# Mutating a nanobody against a Bacteroidota/Chlorobiota transcriptional regulator

Target, a transcriptional regulator from the Bacteroidota/Chlorobiota group (possibly a single domain): MKRLDAHELQKATRRAWDEFSGTQQELADLLELDRSVISRAIRSAGRKHAAVQARVISYVREVPVERRSTYMGRQVSHEWIIDP

Starting nanobody, numbered sequentially along its chain: QVQLQESGGGLVQAGGSLRLSCAASGRIDGRYAMGWFRQAPGKEREFVAAIRKLVKTPKYVDSVKGRFTISRDNSKNTVYLEMNSLKPEDTAVYYCGAIQVTISGLYKESDVDYWGQGTQVTVSS

Predicted structure:
């Protein structure tokens, strides 16, 4: 079971986008989001995009995407797991 | 509010080919896959293949991979199943279905909202 960081999650989002045959607007409508949000999620890494990225991946690939957070005092880390 | 009509079934010799069509009347949106189930005599209906309107990669049951090809013509609202290298074991009534897509990625009979009436495929030895 591979644990993804934010950069790897963005790459997985790009691969899911490559499997989608519609427009960004069509995907946005299906997910009830703005097209600009979809566009940024495809292009950019970062935690602020991760929820949309997980929704894109899970919609296109038909698998769940989990976020796992580890808390150690002041430190917080996040990892994502596709199809856990 | 959606009606599905299969066509293209028939009798074919083992090793032969057949093409099924499923035309939909009414709107099939992106929440559905369109696909095929089949039921042989005395058996439960099983998933065969499905394709989504807006996703390129179709899905197949393992027993038909490499022999069957599903495709979609969105302009005609029609899905096709090209069946090659047919075996007697492929003999069944083939049903077209509009299948709700779930996170599980499994295409189950219980996820089908609309069924066609079925078309008989018979493969003789």
């Amino acid at each position: 079971m591979k644990r993804l960081d934010a950069h790897e999650l963005q790459k997985a989002t790009r691969r899911a986008w490559d499997e989608f045959s519609g427009t960004q607007q069509e995907l946005a409508d299906l997910l009830e989001l703005d097209r600009s949000v979809i566009s940024r999620a495809i292009r950019s890494a970062g935690r602020k995009h991760a929820a949309v990225q997980a929704r894109v991946i899970s919609y296109v690939r038909e698998v769940p995407v989990e976020r796992r957070s580890t808390y150690m005092g002041r430190q917080v880390s996040h990892e994502w797991i596709i199809d856990p | 509010q959606v009606q599905l009509q299969e066509s293209g079934g028939g009798l074919v010799q083992a090793g032969g080919s057949l093409r099924l069509s499923c035309a939909a009347s009414g709107r099939i949106d992106g929440r559905y896959a369109m696909g095929w189930f089949r039921q042989a005599p005395g058996k439960e209906r099983e998933f065969v293949a499905a394709i989504r309107k807006l996703v390129k990669t179709p899905k197949y049951v393992d027993s038909v991979k490499g022999r069957f090809t599903i495709s979609r013509d969105n302009s005609k609202n029609t899905v096709y199943l090209e069946m090659n290298s047919l075996k007697p074991e492929d003999t069944a009534v083939y049903y077209c279905g509009a299948i709700q897509v779930t996170i599980s990625g499994l295409y189950k009979e219980s996820d089908v909202d609309y069924w066609g009436q079925g078309t008989q495929v018979t493969v003789s030895s």

All structures and effects described here are unverified computational predictions, not measurements.

## 1. G30P and R31N

The binder bearing G30P and R31N in CDR1 was predicted to outperform the starting sequence. G30 had hydrogen-bonded through its backbone to target Y59, while R31 had made no stable contact. Now P30 rested against target L30, and the amide-bearing N31 supplied the bond to Y59. Adding a nonpolar contact while retaining a polar one may have helped, though neither mutation was tested alone. This variant became the parent sequence.

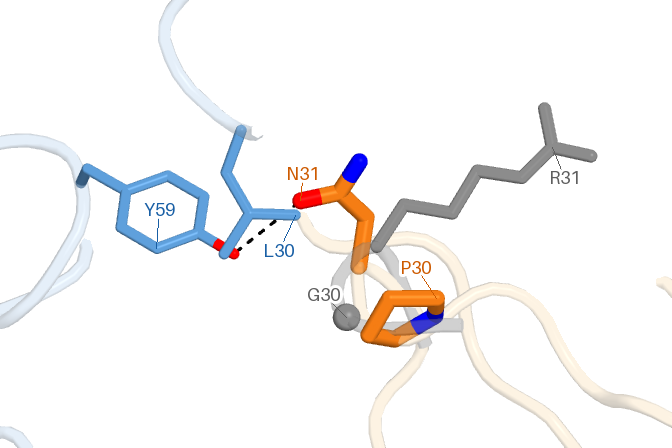
G30P and R31N near target L30 and Y59, with old side chains in gray, new ones in orange and target residues in blue. Only one of the repeated predictions is pictured each time, with dashes for its possible hydrogen bonds; the description keeps to bonds found in a majority of the models.

## 2. N31S, R52I, K53N and Y107F

Together, N31S, R52I, K53N and Y107F lowered predicted affinity. In CDR2, R52 had formed a salt bridge with target E62 and hydrogen bonds to the backbone of target Y59 and V60; isoleucine could only lean against Y59 and E62. S31 lost the bond to Y59, F107 in CDR3 lacked the hydroxyl that had bonded to E62, and binder K59 lost its salt bridge to E62. A backbone bond from N53 to target Y59 and some extra CDR2 packing apparently did not compensate.

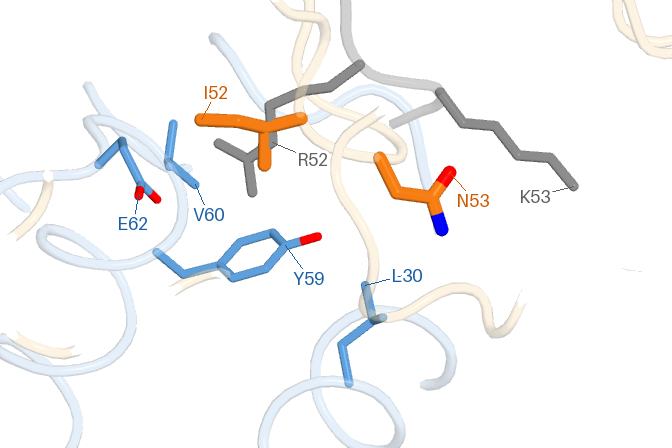
R52I and K53N with target L30, Y59, V60 and E62.

## 3. L54P, V101I, I103E and G105S

By the model's reckoning, the variant with L54P, V101I, I103E and G105S was a far weaker binder than the parent sequence. It could not be placed reliably, so its contacts were unknown. In CDR2, L54 had touched target F20 and E26 and bonded through its backbone to target S21. Proline lacks a backbone NH and might disrupt that pairing, while E103 might be repelled by nearby target E62.

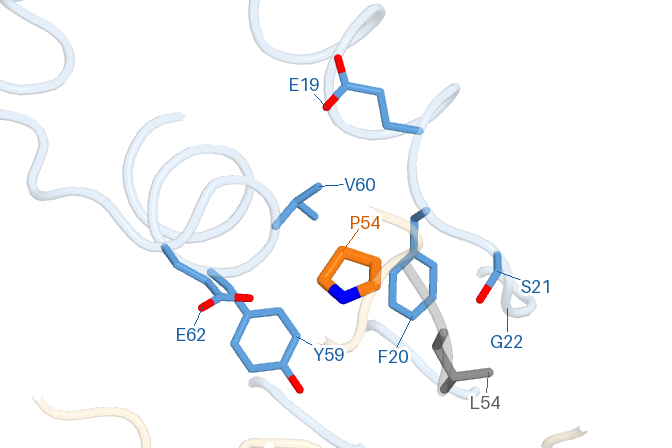
L54P with target E19, F20, S21, G22, Y59, V60 and E62.

## 4. R52N and L54R

Binding-wise, the variant with R52N and L54R was predicted to be severely impaired. No dependable binding geometry emerged. Short, neutral asparagine could not reproduce R52's salt bridge to target E62, and R54 introduced a charge where leucine had met target F20. Either change could have been responsible.

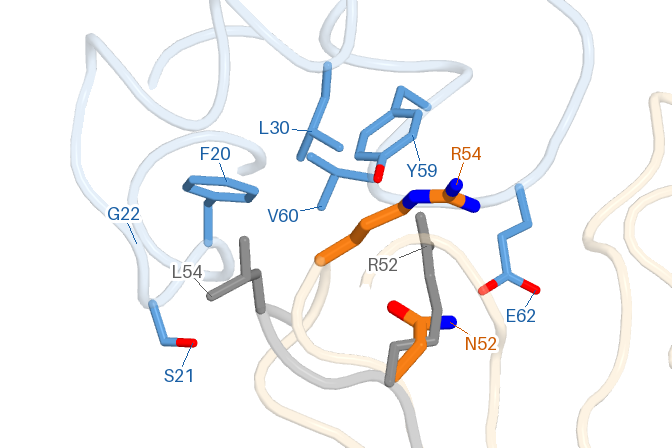
R52N and L54R, superimposed on the parent's pose, with target F20, S21, G22, L30, Y59, V60 and E62.

## 5. N31S and L54F

With N31S and L54F, modelled binding fell short of the parent sequence. The larger F54 kept leucine's contacts and also reached target G22 and L30, but the shorter S31 no longer hydrogen-bonded to target Y59. Either that bond was worth more than the added packing, or the ring fitted less well than its contacts suggested.

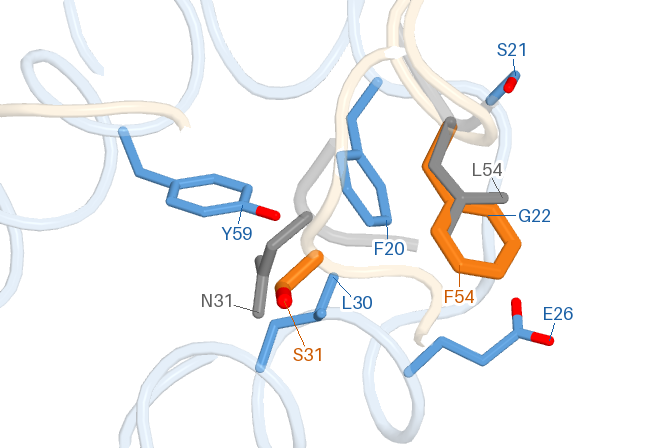
N31S and L54F with target F20, S21, G22, E26, L30 and Y59.

## 6. R52K, L54F, T57S and V101I

Computed against the parent sequence, the combination of R52K, L54F, T57S and V101I was strongly negative for binding. K52 retained the positive charge and a bond to the target Y59 backbone, yet lost the bond to target V60 and the salt bridge to E62. Lysine's single amino group probably could not span the partners of arginine's broad guanidinium.

F54 again packed more widely, but S57 gave up threonine's bond to target E19, and I101 lost contact with E62. Binder N31 released target Y59, and binder K59 traded its salt bridge for a bond to the target R61 backbone.

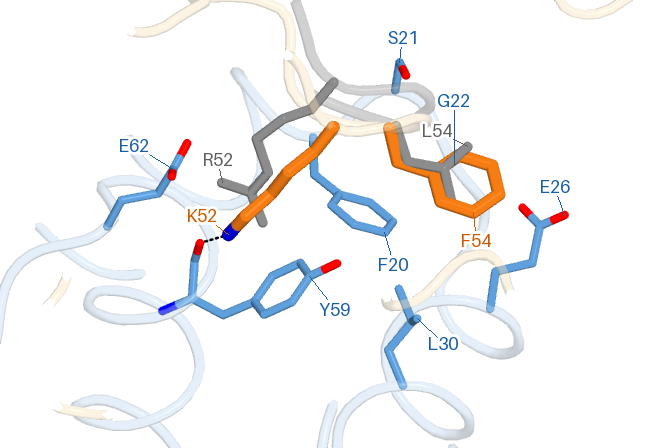
R52K and L54F with target F20, S21, G22, E26, L30, Y59 and E62.

## 7. V101N and Y107N

The binder bearing V101N and Y107N in CDR3 underperformed the parent sequence in the model. Both original side chains had lain against target E62, with Y107 also hydrogen-bonding to it. N101 touched target Y59 instead, and N107 made no lasting contact, probably because it lacked tyrosine's reach.

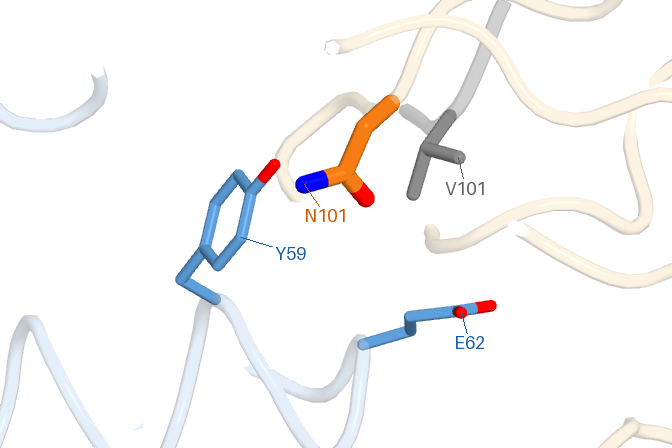
V101N with target Y59 and E62.

## 8. I103S

The CDR3 mutation I103S raised predicted affinity. Isoleucine had only grazed target P64, and serine lightly brushed target E62, V63 and P64. These faint contacts did not explain the gain, although a small polar residue may suit a largely exposed position. This variant became the parent sequence.

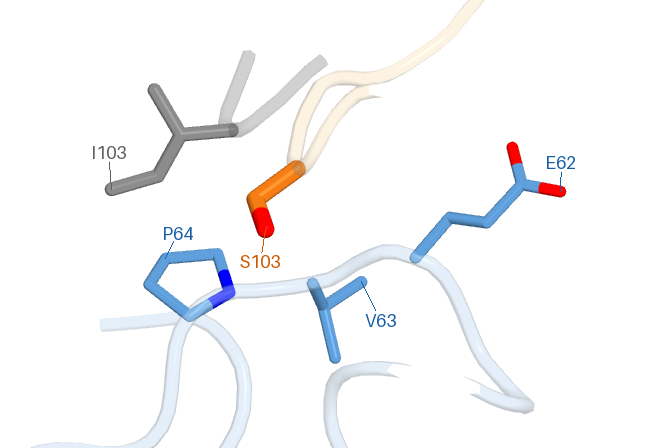
I103S with target E62, V63 and P64.

## 9. L54N

By the model's reckoning, the L54N variant was a weaker binder than the parent sequence. Asparagine preserved the contact with target F20 and the backbone bonds to S21, while binder K53 and G105 gained backbone bonds to target S21 and E62, respectively. The contacts offered no clear explanation, but burying an amide without a hydrogen-bond partner may have been costly.

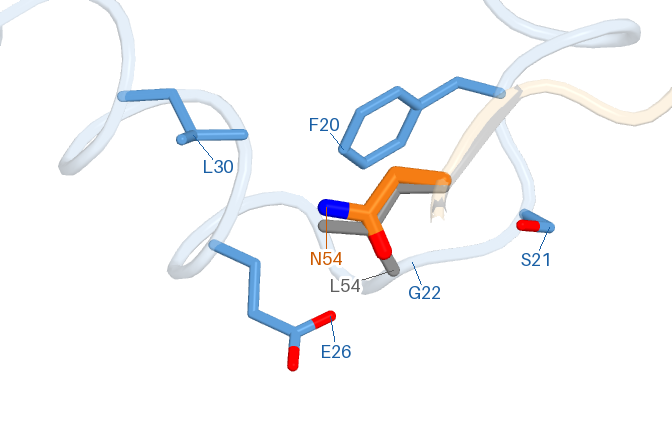
L54N with target F20, S21, G22, E26 and L30.

## 10. S104T

Binding-wise, the S104T variant was predicted to be essentially unchanged. S104 in CDR3 had paired its backbone with that of target E62. T104 only skimmed E62, but neighboring G105 took over the pairing, which may have balanced the loss. Binder K59's salt bridge also disappeared without an evident net cost. The mutation was not kept at this stage.

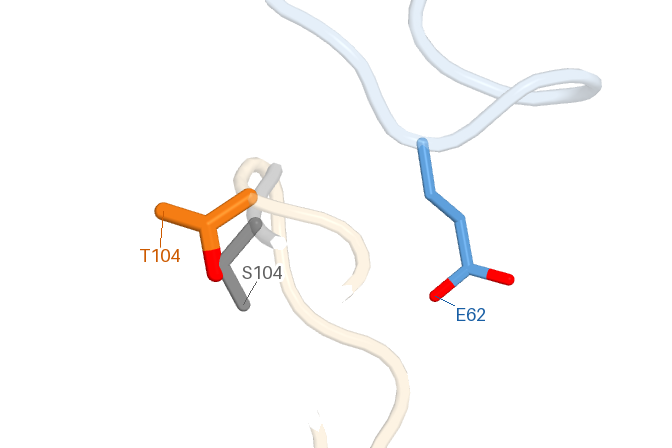
S104T beside target E62.

## 11. N31Y, R52L, K56N and S104N

With N31Y, R52L, K56N and S104N, computed binding fell far below that of the parent sequence. The model found no convincing placement. All the replaced residues had made hydrogen bonds, including K56 in CDR2 to the backbone of target D18 and E19. Removing positive charges at 52 and 56 probably suited this acidic surface poorly, but individual effects could not be separated.

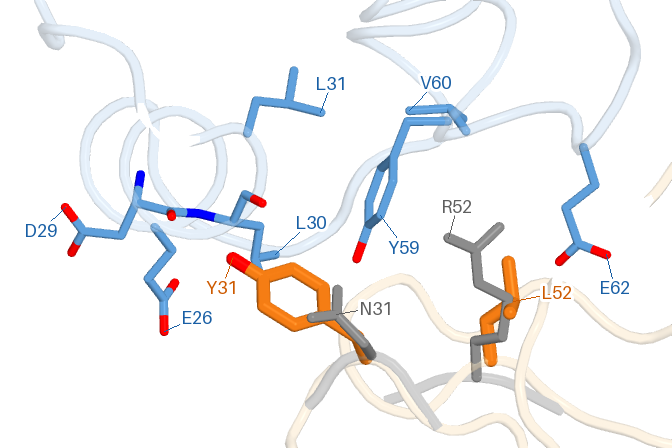
N31Y and R52L, overlaid on the parent's pose, with target E26, D29, L30, L31, Y59, V60 and E62.

## 12. Y107P

Computed against the parent sequence, Y107P was negative for binding. Proline lost both the packing and the hydrogen bond that tyrosine had made with target E62. This single mutation supported a role for the ring and its hydroxyl, though proline may also have reshaped CDR3.

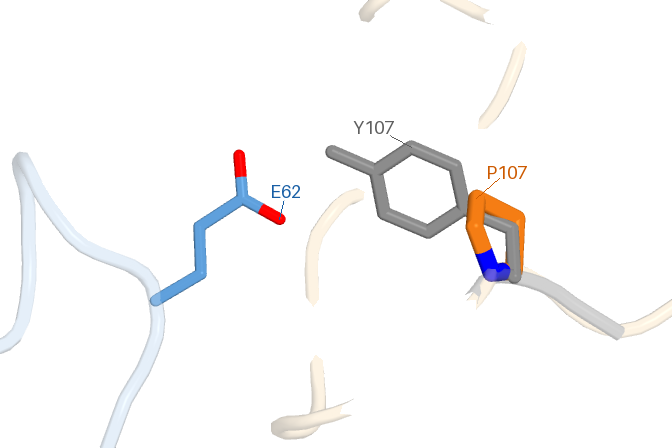
Y107P near target E62.

## 13. K59D and S104H

The binder bearing K59D and S104H was predicted to perform far worse than the parent sequence. Its position on the target was uncertain. Aspartate replaced a salt-bridge partner of target E62 with a like charge, which may have repelled it. Histidine also added bulk where the CDR3 backbone had approached E62.

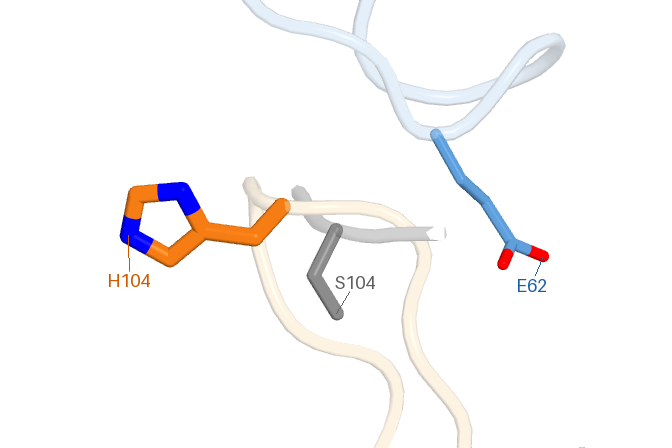
S104H, superimposed on the parent's pose, with target E62.

## 14. K53S, L54N, S104T and L106V

Together, K53S, L54N, S104T and L106V raised predicted affinity. Where K53 had only brushed target S21, S53 formed a backbone bond to it. N54 kept leucine's contacts and now also hydrogen-bonded to target Y59. T104 again ceded its backbone pairing with target E62 to G105, while binder T102 and T57 gained backbone bonds to target E62 and E19, respectively. Position 106 had no persistent contact before or after.

L54N had been unfavorable alone and S104T neutral, so context evidently mattered, perhaps by giving N54's amide a partner. The whole set was carried into the new parent sequence.

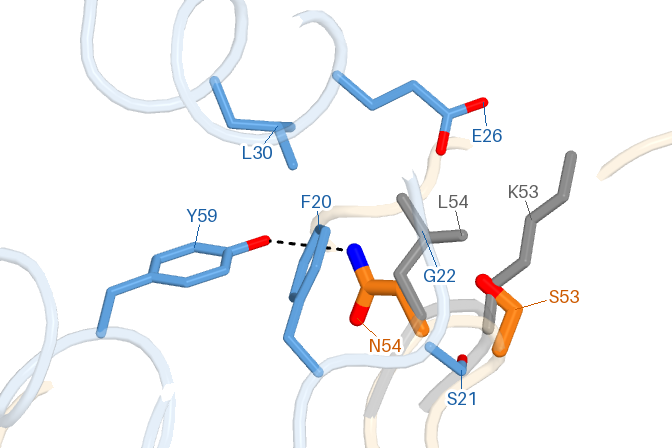
K53S and L54N with target F20, S21, G22, E26, L30 and Y59.

## 15. K59Y

By the model's reckoning, the K59Y variant was a far weaker binder than the parent sequence. The new tyrosine only grazed target V60, R61 and E62. Lysine's salt bridge to E62 vanished, as did binder T102's backbone bond to it. Since variant 10 had tolerated losing that bridge, the ring's bulk or the missing positive charge probably mattered beyond this one contact.

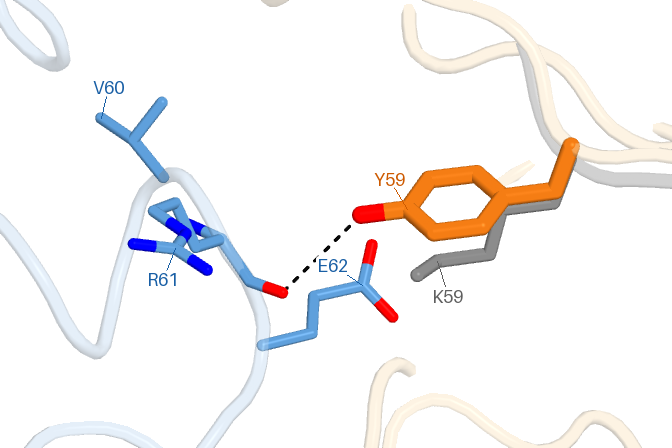
Binder K59Y with target V60, R61 and E62.

## 16. V55L, K56F, K59E and G105L

Binding-wise, the variant with V55L, K56F, K59E and G105L was predicted to be greatly impaired. The model could not settle on a bound arrangement. F56 removed a positive charge near target D18 and E19, and E59 placed a negative one near target E62. Larger residues at 55 and 105 may also have crowded target V60 and E62, respectively.

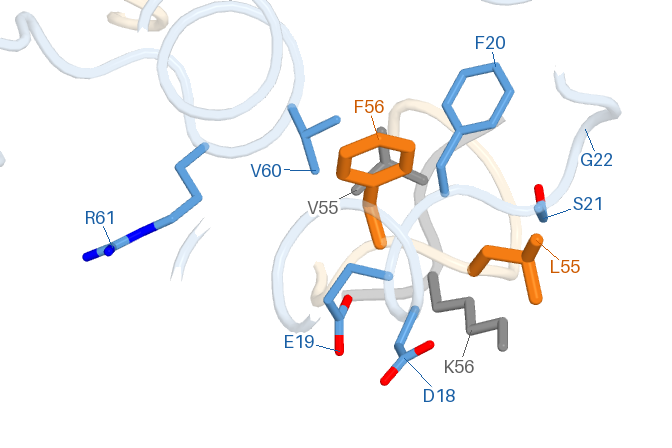
V55L and K56F, overlaid on the parent's pose, with target D18, E19, F20, S21, G22, V60 and R61.

## The final design

Variant 14 was the best overall, carrying G30P, R31N, K53S, L54N, I103S, S104T and L106V. It had a confidently modelled interface and was predicted to bind far better than the starting nanobody.

Final sequence: QVQLQESGGGLVQAGGSLRLSCAASGRIDPNYAMGWFRQAPGKEREFVAAIRSNVKTPKYVDSVKGRFTISRDNSKNTVYLEMNSLKPEDTAVYYCGAIQVTSTGVYKESDVDYWGQGTQVTVSS

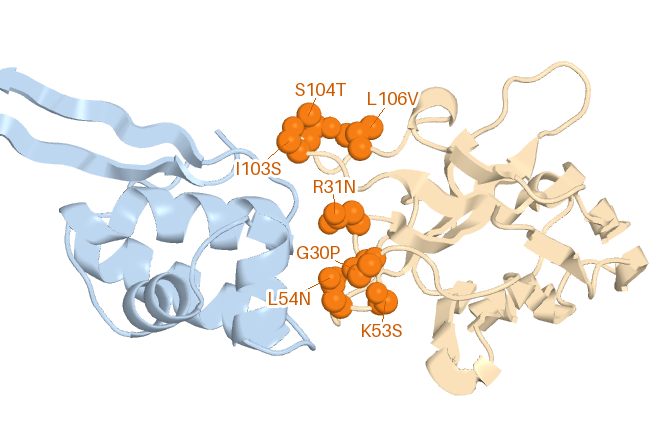
The final complex, with the target in pale blue, the binder in pale orange and side chains that differ from the start as orange spheres.

## What the predictions favor

The predictions favored surrounding target E62, a loop residue, with positive charges and hydrogen-bond donors. Binder R52 and K59 supplied salt bridges, Y107 a ring and hydroxyl, V101 compact packing, and T102 and G105 backbone bonds. R52 also bonded to the target backbone at Y59 and V60. Every variant replacing it scored worse, although all carried other mutations.

Along target D18 to S21, the model favored close backbone pairing with binder residues 53, 54, 56 and 57, supported by the side chains of K56 and T57. Between these regions, target Y59 accepted amide partners at binder positions 31 and 54, and V55 rested against target V60. N54 was favored only alongside its accompanying mutations, whereas serine at 103 helped on its own.

The predictions argued against replacing Y107 or putting tyrosine at binder position 59. Less directly, they disfavored acidic residues near target E62, removing the positive charges at binder positions 52 and 56, and introducing proline or bulky side chains where the two backbones pair.